# Fitting a nanobody to a winged helix-turn-helix regulator

The target is a winged helix-turn-helix transcriptional regulator from Schaedlerella, possibly just one domain of it.

Target sequence: MVQAEEKGKPEGDITKTTTKTLVKILGLMRERPDITAEELAEEIGITKNGIRYHIKKLKSQGKIVRIDPSKYGQWKVFDE

Starting nanobody: QVQLQESGGGLVQAGGSLRLSCAASGTISYLGRMGWYRQAPGKERELVASITYAGNAKYADSVKGRFTISRDNAKNTVYLQMNSLKPEDTAVYYCAVEARPYGRPREYDTYWGQGTQVTVSS

Modelled complex:
Amino acid sequence: MVQAEEKGKPEGDITKTTTKTLVKILGLMRERPDITAEELAEEIGITKNGIRYHIKKLKSQGKIVRIDPSKYGQWKVFDE
Amino acid sequence: QVQLQESGGGLVQAGGSLRLSCAASGTISYLGRMGWYRQAPGKERELVASITYAGNAKYADSVKGRFTISRDNAKNTVYLQMNSLKPEDTAVYYCAVEARPYGRPREYDTYWGQGTQVTVSS
């Protein structure tokens, strides 16, 4: 499916802010492994869809994984 | 157990500036949103400004453009720079911190400072 907005990028220029936002996401995941997407959005000040977009990208790049599928779940951040 | 130490209040003339500080210490597994509230005589306590760990700040409309909140995560300290002060800003200012105490995952408590008086004279 192809549409004018198919990329699904969050509001704002992803390329200009992506590195700073990704650093904040990874840092928060290291400090609070149980942090949720909703909490990340509130912490950083972007939309939940924007957070989900970044999480999906980080997962596809092998930089994070969600482990321990218990009620809480936790993030693991791979140092590369 | 979290202790808060506030400083920086006092008496100042209208148009002047003050900087409030609040340092958090104790057994903290996560120090989340920090902020400042104020209460004037006969009024309810109101939010002045808050800031998340990642730096997302929010302000009451009455202080936007005059007050700036910031934090230093290495020192567990939040600051409120108050410029262009008005007599209407006279109140007791309270530091508030949301934190997870050590050993309690996903539980957040709000801790309050003792308050510091800010008085803005005409």

The site is largely acidic, spanning the target's helical residues K24, L28, E31, E39 and E42 to I44, and loop residues R32 to T36, G45 and Y72.

Structures, and whether a replacement raises, lowers or preserves binding, are all computed rather than measured. Each variant is compared with the parent, the best design so far, and nanobody numbering is sequential.

## 1. T52H and A54Y

In CDR2, T52 hydrogen-bonds to the target's E43 backbone, while A54 rests against E43 and I44 and makes backbone hydrogen bonds to K24 and E43. In the prediction, these replacements appear to compromise binding. No reliable pose emerges, perhaps because rings crowd this close fit.

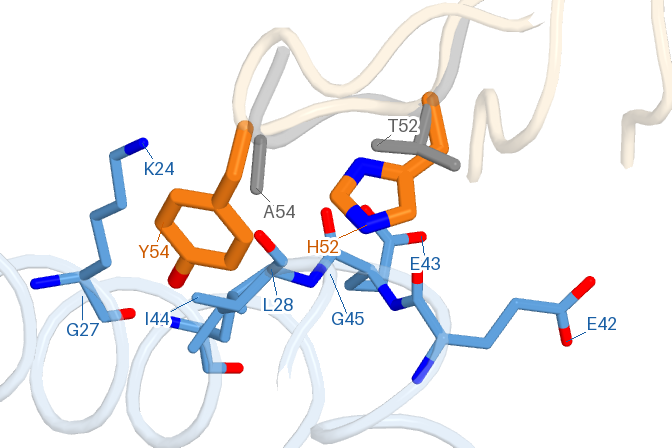
A54Y and T52H overlaid on the parent's pose near target K24, E43 and I44, with old side chains gray, new ones orange and target residues blue. Only one of the repeated predictions is pictured each time, with dashes for its possible hydrogen bonds; the discussion ignores those that don't recur across predictions.

## 2. G55N and R106E

G55 grazes the target's E43, and CDR3's R106 forms a salt bridge with D34 while lying near R66. The variant's predicted hold is weaker, and its placement uncertain. Glutamate could repel the target's D34, though losing a flexible glycine may also matter.

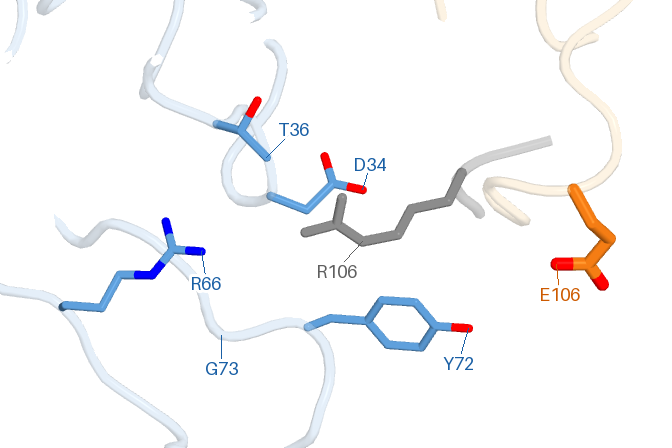
R106E overlaid on the parent's pose near target D34, R66 and Y72.

## 3. T52M and A54F

T52 and A54 both sit against the target's E43. Their replacements seem to hurt modelled binding badly, leaving no trustworthy pose. Methionine lacks threonine's hydroxyl, and phenylalanine may be too bulky.

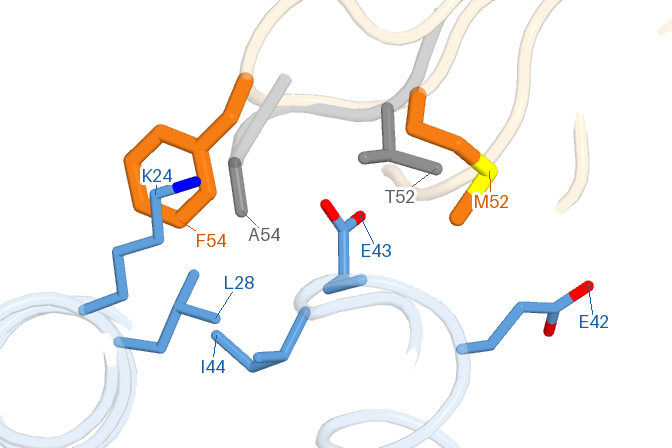
A54F and T52M near target K24, L28 and E43.

## 4. Y30K and A54Y

CDR1's Y30 lies against the target's R32 and hydrogen-bonds to it and E43; A54 contacts K24, E43 and I44. The calculation suggests severely compromised binding, with no settled pose. Lysine could repel the target's R32, and crowding at 54 remains a suspect.

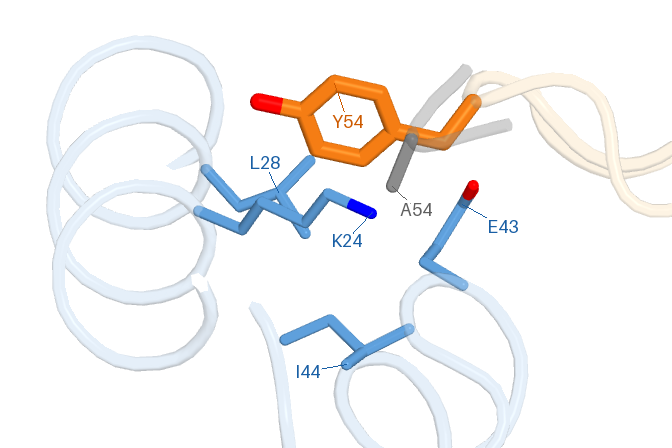
A54Y near target K24, L28, E43 and I44.

## 5. Y30G and R33M

Y30 leans on the target's R32, and the binder's R33 forms a salt bridge with E42. This variant's computed grip is weaker. Its pose is unresolved, plausibly because it gives up both a packing surface and a complementary charge.

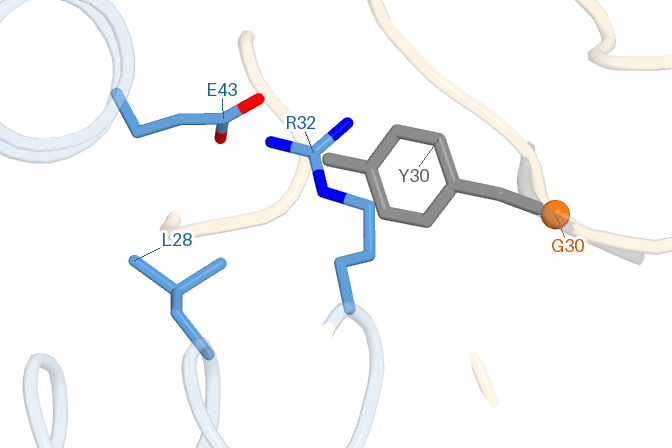
Y30G near target L28, R32 and E43.

## 6. Y30H and T52S

Y30 hydrogen-bonds to the target's R32 and E43, and T52 to the E43 backbone. The pair seems binding-neutral in the model, and the parent stays. H30 still meets the target's R32 and S52 keeps threonine's contacts, though A54 leaves I44. A ring at 30 and a small hydroxyl at 52 may suffice.

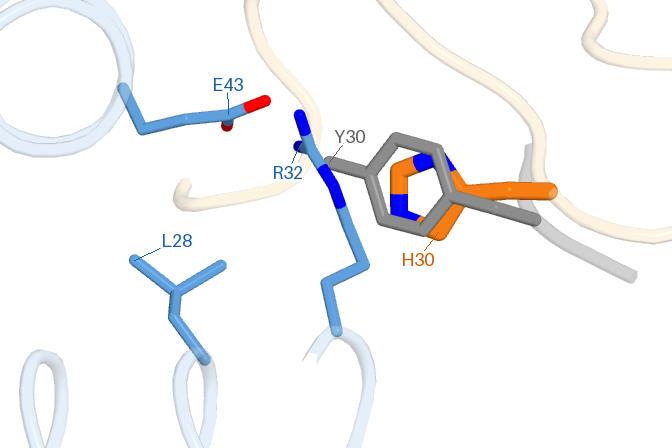
Y30H near target L28, R32 and E43.

## 7. Y30F and Y108F

Both tyrosines hydrogen-bond to the target's R32. Removing their hydroxyls appears to boost predicted binding, making this the parent. Both phenylalanines now lie against that arginine, and F30 and Y53 reach the target's E31. Ring packing may outweigh the lost hydrogen bonds.

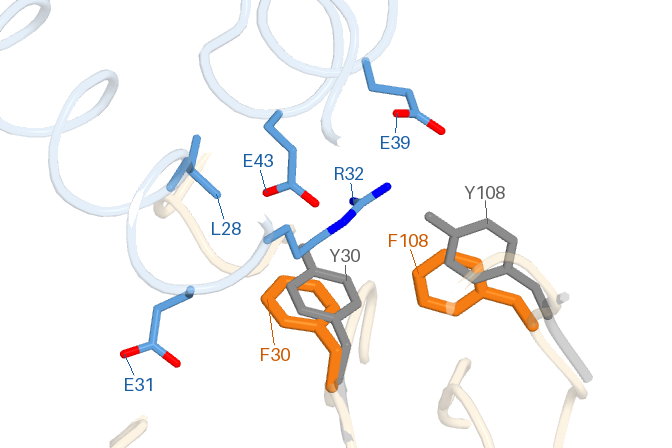
Y30F and Y108F near target E31, R32 and E39.

## 8. G32T and F108Y

The binder's G32 has no lasting contact, while F108 rests on the target's R32. The modelled hold is stronger, and both replacements carry forward.

T32 only brushes the target's E43, but the restored Y108 now hydrogen-bonds to E39. The binder's R100 gains a salt bridge to E39 and a hydrogen bond to the D34 backbone, and Y102 meets D34, while R106 leaves Y72. CDR3 may be better seated against these acids.

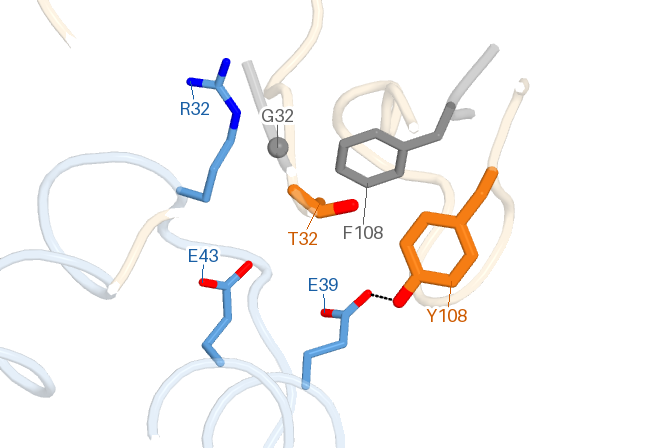
F108Y and G32T near target R32, E39 and E43.

## 9. N56S and R106K

N56 hydrogen-bonds to the target's E42 backbone and touches I44 and G45; R106 now contacts E39. These conservative replacements seem to hurt computed binding greatly. S56 merely skims the target's E43, K106 finds no regular partner, and T52 and A54 lose hydrogen bonds to E43 and K24, respectively. The shorter side chains may lack reach.

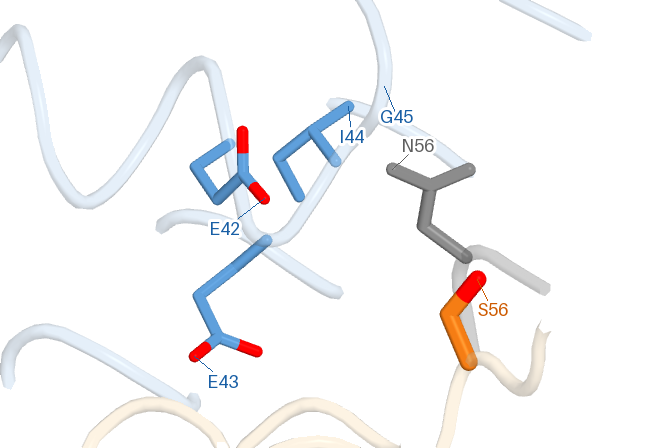
N56S near target E42, I44 and G45.

## 10. F30W and A54L

F30 lies against the target's E31 and R32, and A54 against E43 and I44. Binding is predicted to suffer. W30 spreads across the target's R32, I35 and E39, and L54 touches K24, L28 and E43. However, the backbone bond to K24 disappears, as do T52's bond to the E43 backbone and N56's packing. Added bulk may displace CDR2.

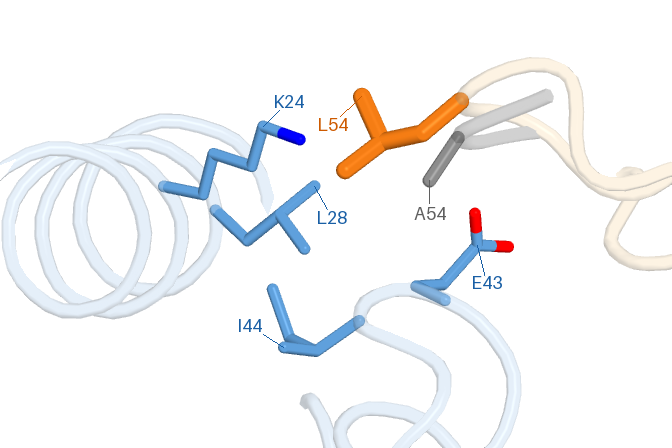
A54L near target K24, L28 and E43, with the parent overlaid on the new pose.

## 11. F30S and A54F

F30 covers the target's R32, and A54 sits beside E43. The variant's expected hold is far weaker, with no dependable pose. Losing the ring at 30, adding one at 54, or both could be responsible.

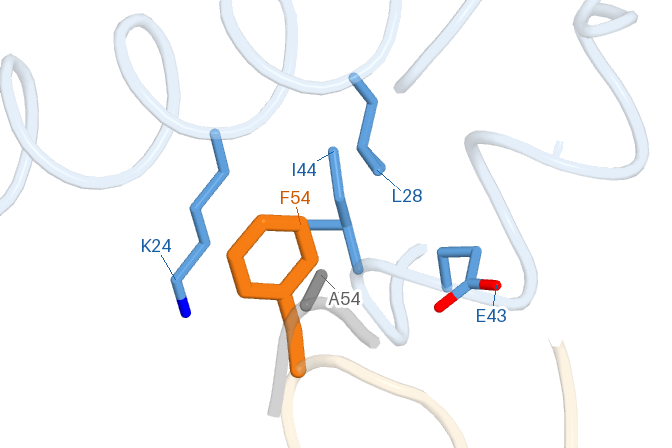
A54F near target K24, L28, E43 and I44.

## 12. T32Y and A54N

The binder's T32 lightly touches the target's E43, which A54 contacts closely. The replacements seem to hurt predicted binding sharply, and the model cannot place the binder with confidence. Either larger side chain might crowd that glutamate.

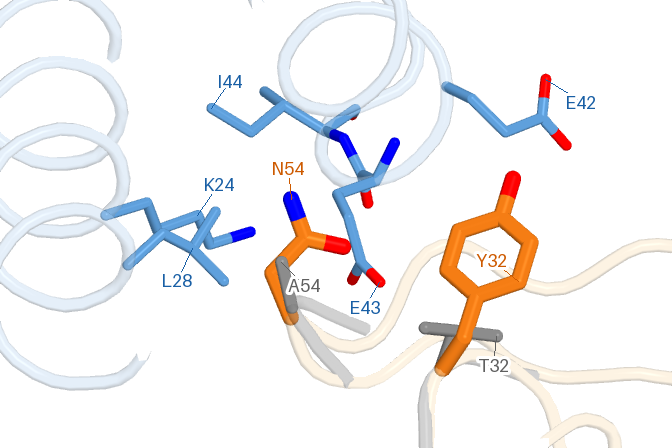
A54N and T32Y overlaid on the parent's pose near target K24, E43 and I44.

## 13. R33H and N56R

R33 pairs with the charge of the target's E42, and N56 bonds to its backbone. Computationally, this change appears to weaken binding. H33 hydrogen-bonds to that glutamate and R56 takes over the salt bridge, but T52 and A54 lose hydrogen bonds as in variant 9. Relocating the charge may unsettle CDR2.

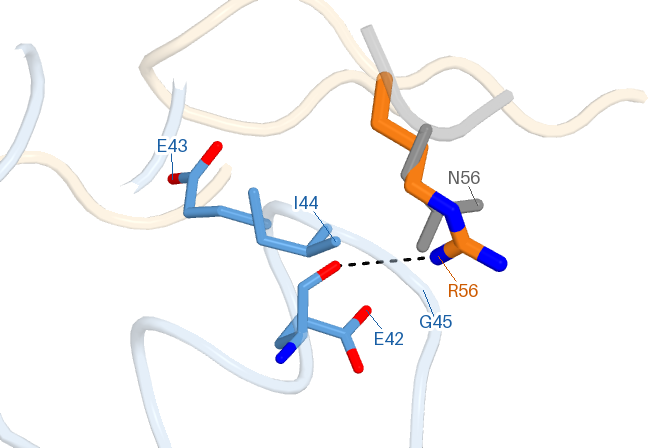
N56R near target E42, I44 and G45.

## 14. F30Y and T32R

F30 contacts the target's E31 and R32, while the binder's T32 grazes E43. The predicted grip is weaker. Y30 adds a hydrogen bond to the target's E43, but the new arginine only brushes E39 and E43. R100 loses its salt bridge to the target's E39 and its bond to the D34 backbone, so the CDR3 rearrangement may be the cost.

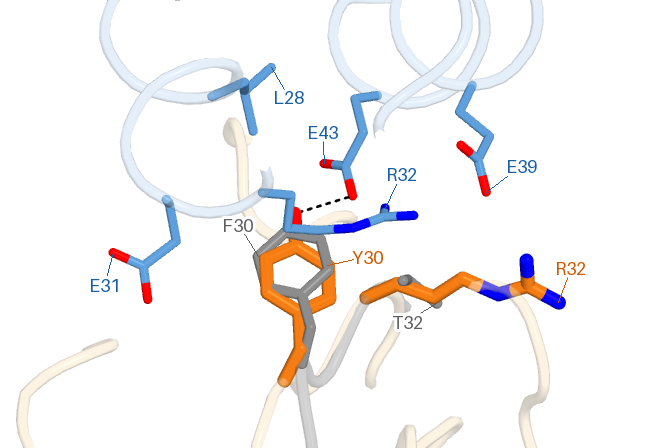
F30Y and T32R near target R32, E39 and E43.

## 15. K58Y and P105Q

K58 forms a salt bridge with the target's E42, and P105 rests on T36. The pair seems very damaging to modelled binding. Q105 touches the target's T36 and Y72, but Y58 makes no stable contact and R106 leaves E39. Lost charge pairing or a looser CDR3 could explain it.

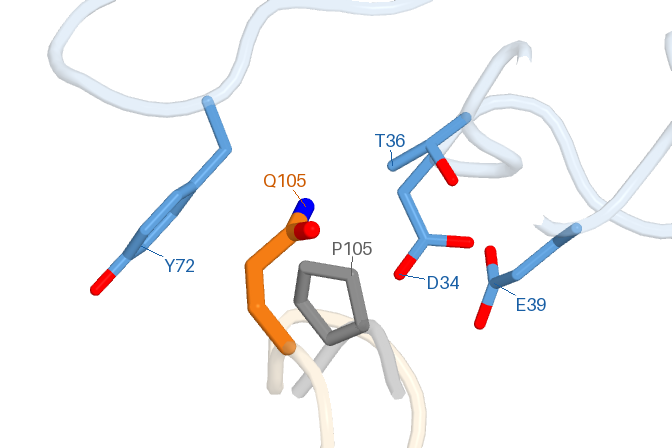
P105Q near target T36, E39 and Y72.

## 16. T32L and G55P

The binder's T32 and G55 both skim the target's E43. The prediction points to a large loss of binding, with no credible pose. Proline may distort the CDR2 turn, and leucine may be too large at 32.

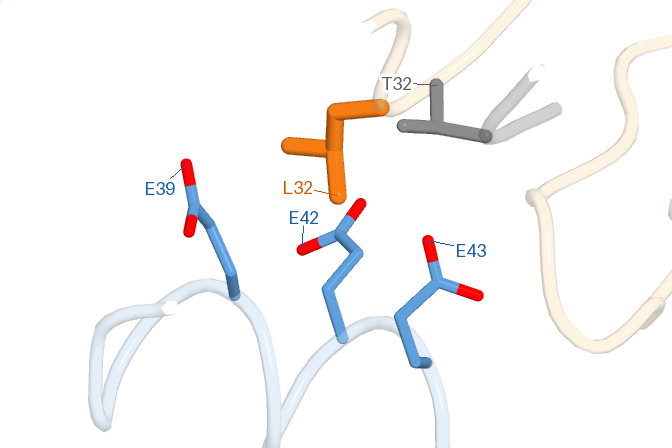
T32L near target E39, E42 and E43.

## 17. F30Y and Y102P

F30 rests on the target's E31 and R32; Y102 touches D34 and hydrogen-bonds to Q74. The computed hold is stronger, and this variant becomes the parent.

Y30 stays against the target's R32 and now hydrogen-bonds to D34, which P102 hardly touches. The binder's L31 backbone and Y53 also engage that arginine, although R106 leaves E39. Proline may stiffen CDR3 or make room for Y30. Since F30Y also appears in variant 14, its value may depend on its neighbors.

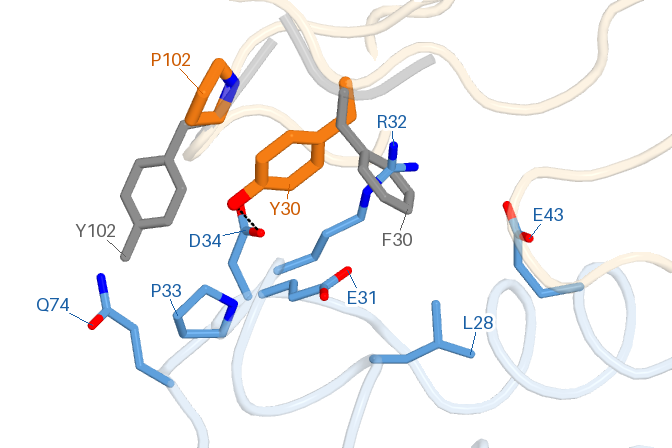
F30Y and Y102P near target R32, D34 and Q74.

## 18. D109E and T110K

Neither CDR3 residue touches the target consistently. The replacements seem neutral for predicted binding and are not kept. The new side chains also stay clear of the target, and although Y30's bond to D34 disappears, the contacts do not explain why.

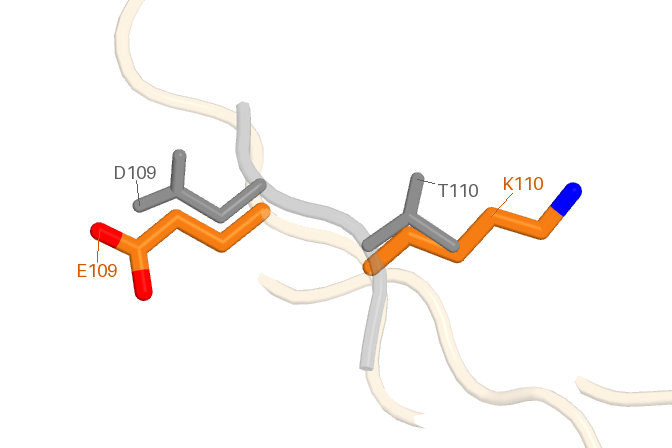
D109E and T110K, with no target residue close enough to draw.

## What this target wants

The best design is variant 17: QVQLQESGGGLVQAGGSLRLSCAASGTISYLTRMGWYRQAPGKERELVASITYAGNAKYADSVKGRFTISRDNAKNTVYLQMNSLKPEDTAVYYCAVEARPPGRPREYDTYWGQGTQVTVSS

It differs from the start only by G32T and Y102P, yet its predicted binding is far better, with a confidently modelled interface.

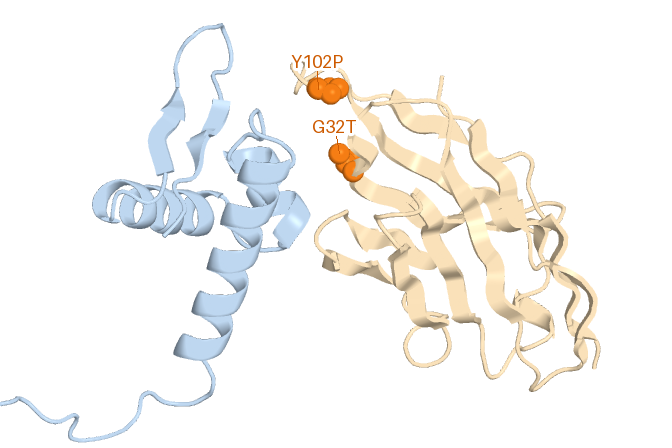
The final complex, with the target pale blue, the binder pale orange and side chains that differ from the start as orange spheres.

Replacements always came in pairs, so individual preferences are inferences. The predictions favor an aromatic ring at binder position 30 against the target's R32, and a compact CDR2 around the target's E43: a small hydroxyl at 52, alanine at 54, glycine at 55 and asparagine at 56, with Y53 against L28.

They also favor binder arginines facing the acids, R33 at E42 and R100 at D34 and E39, with Y108 hydrogen-bonding to E39. Keep the binder's T32 and P102, along with K58, P105 and R106. Above all, avoid enlarging position 54, since every variant that does so is predicted to bind worse. Bulk at 32, loss of the ring at 30 and removal of these positive charges are also disfavored.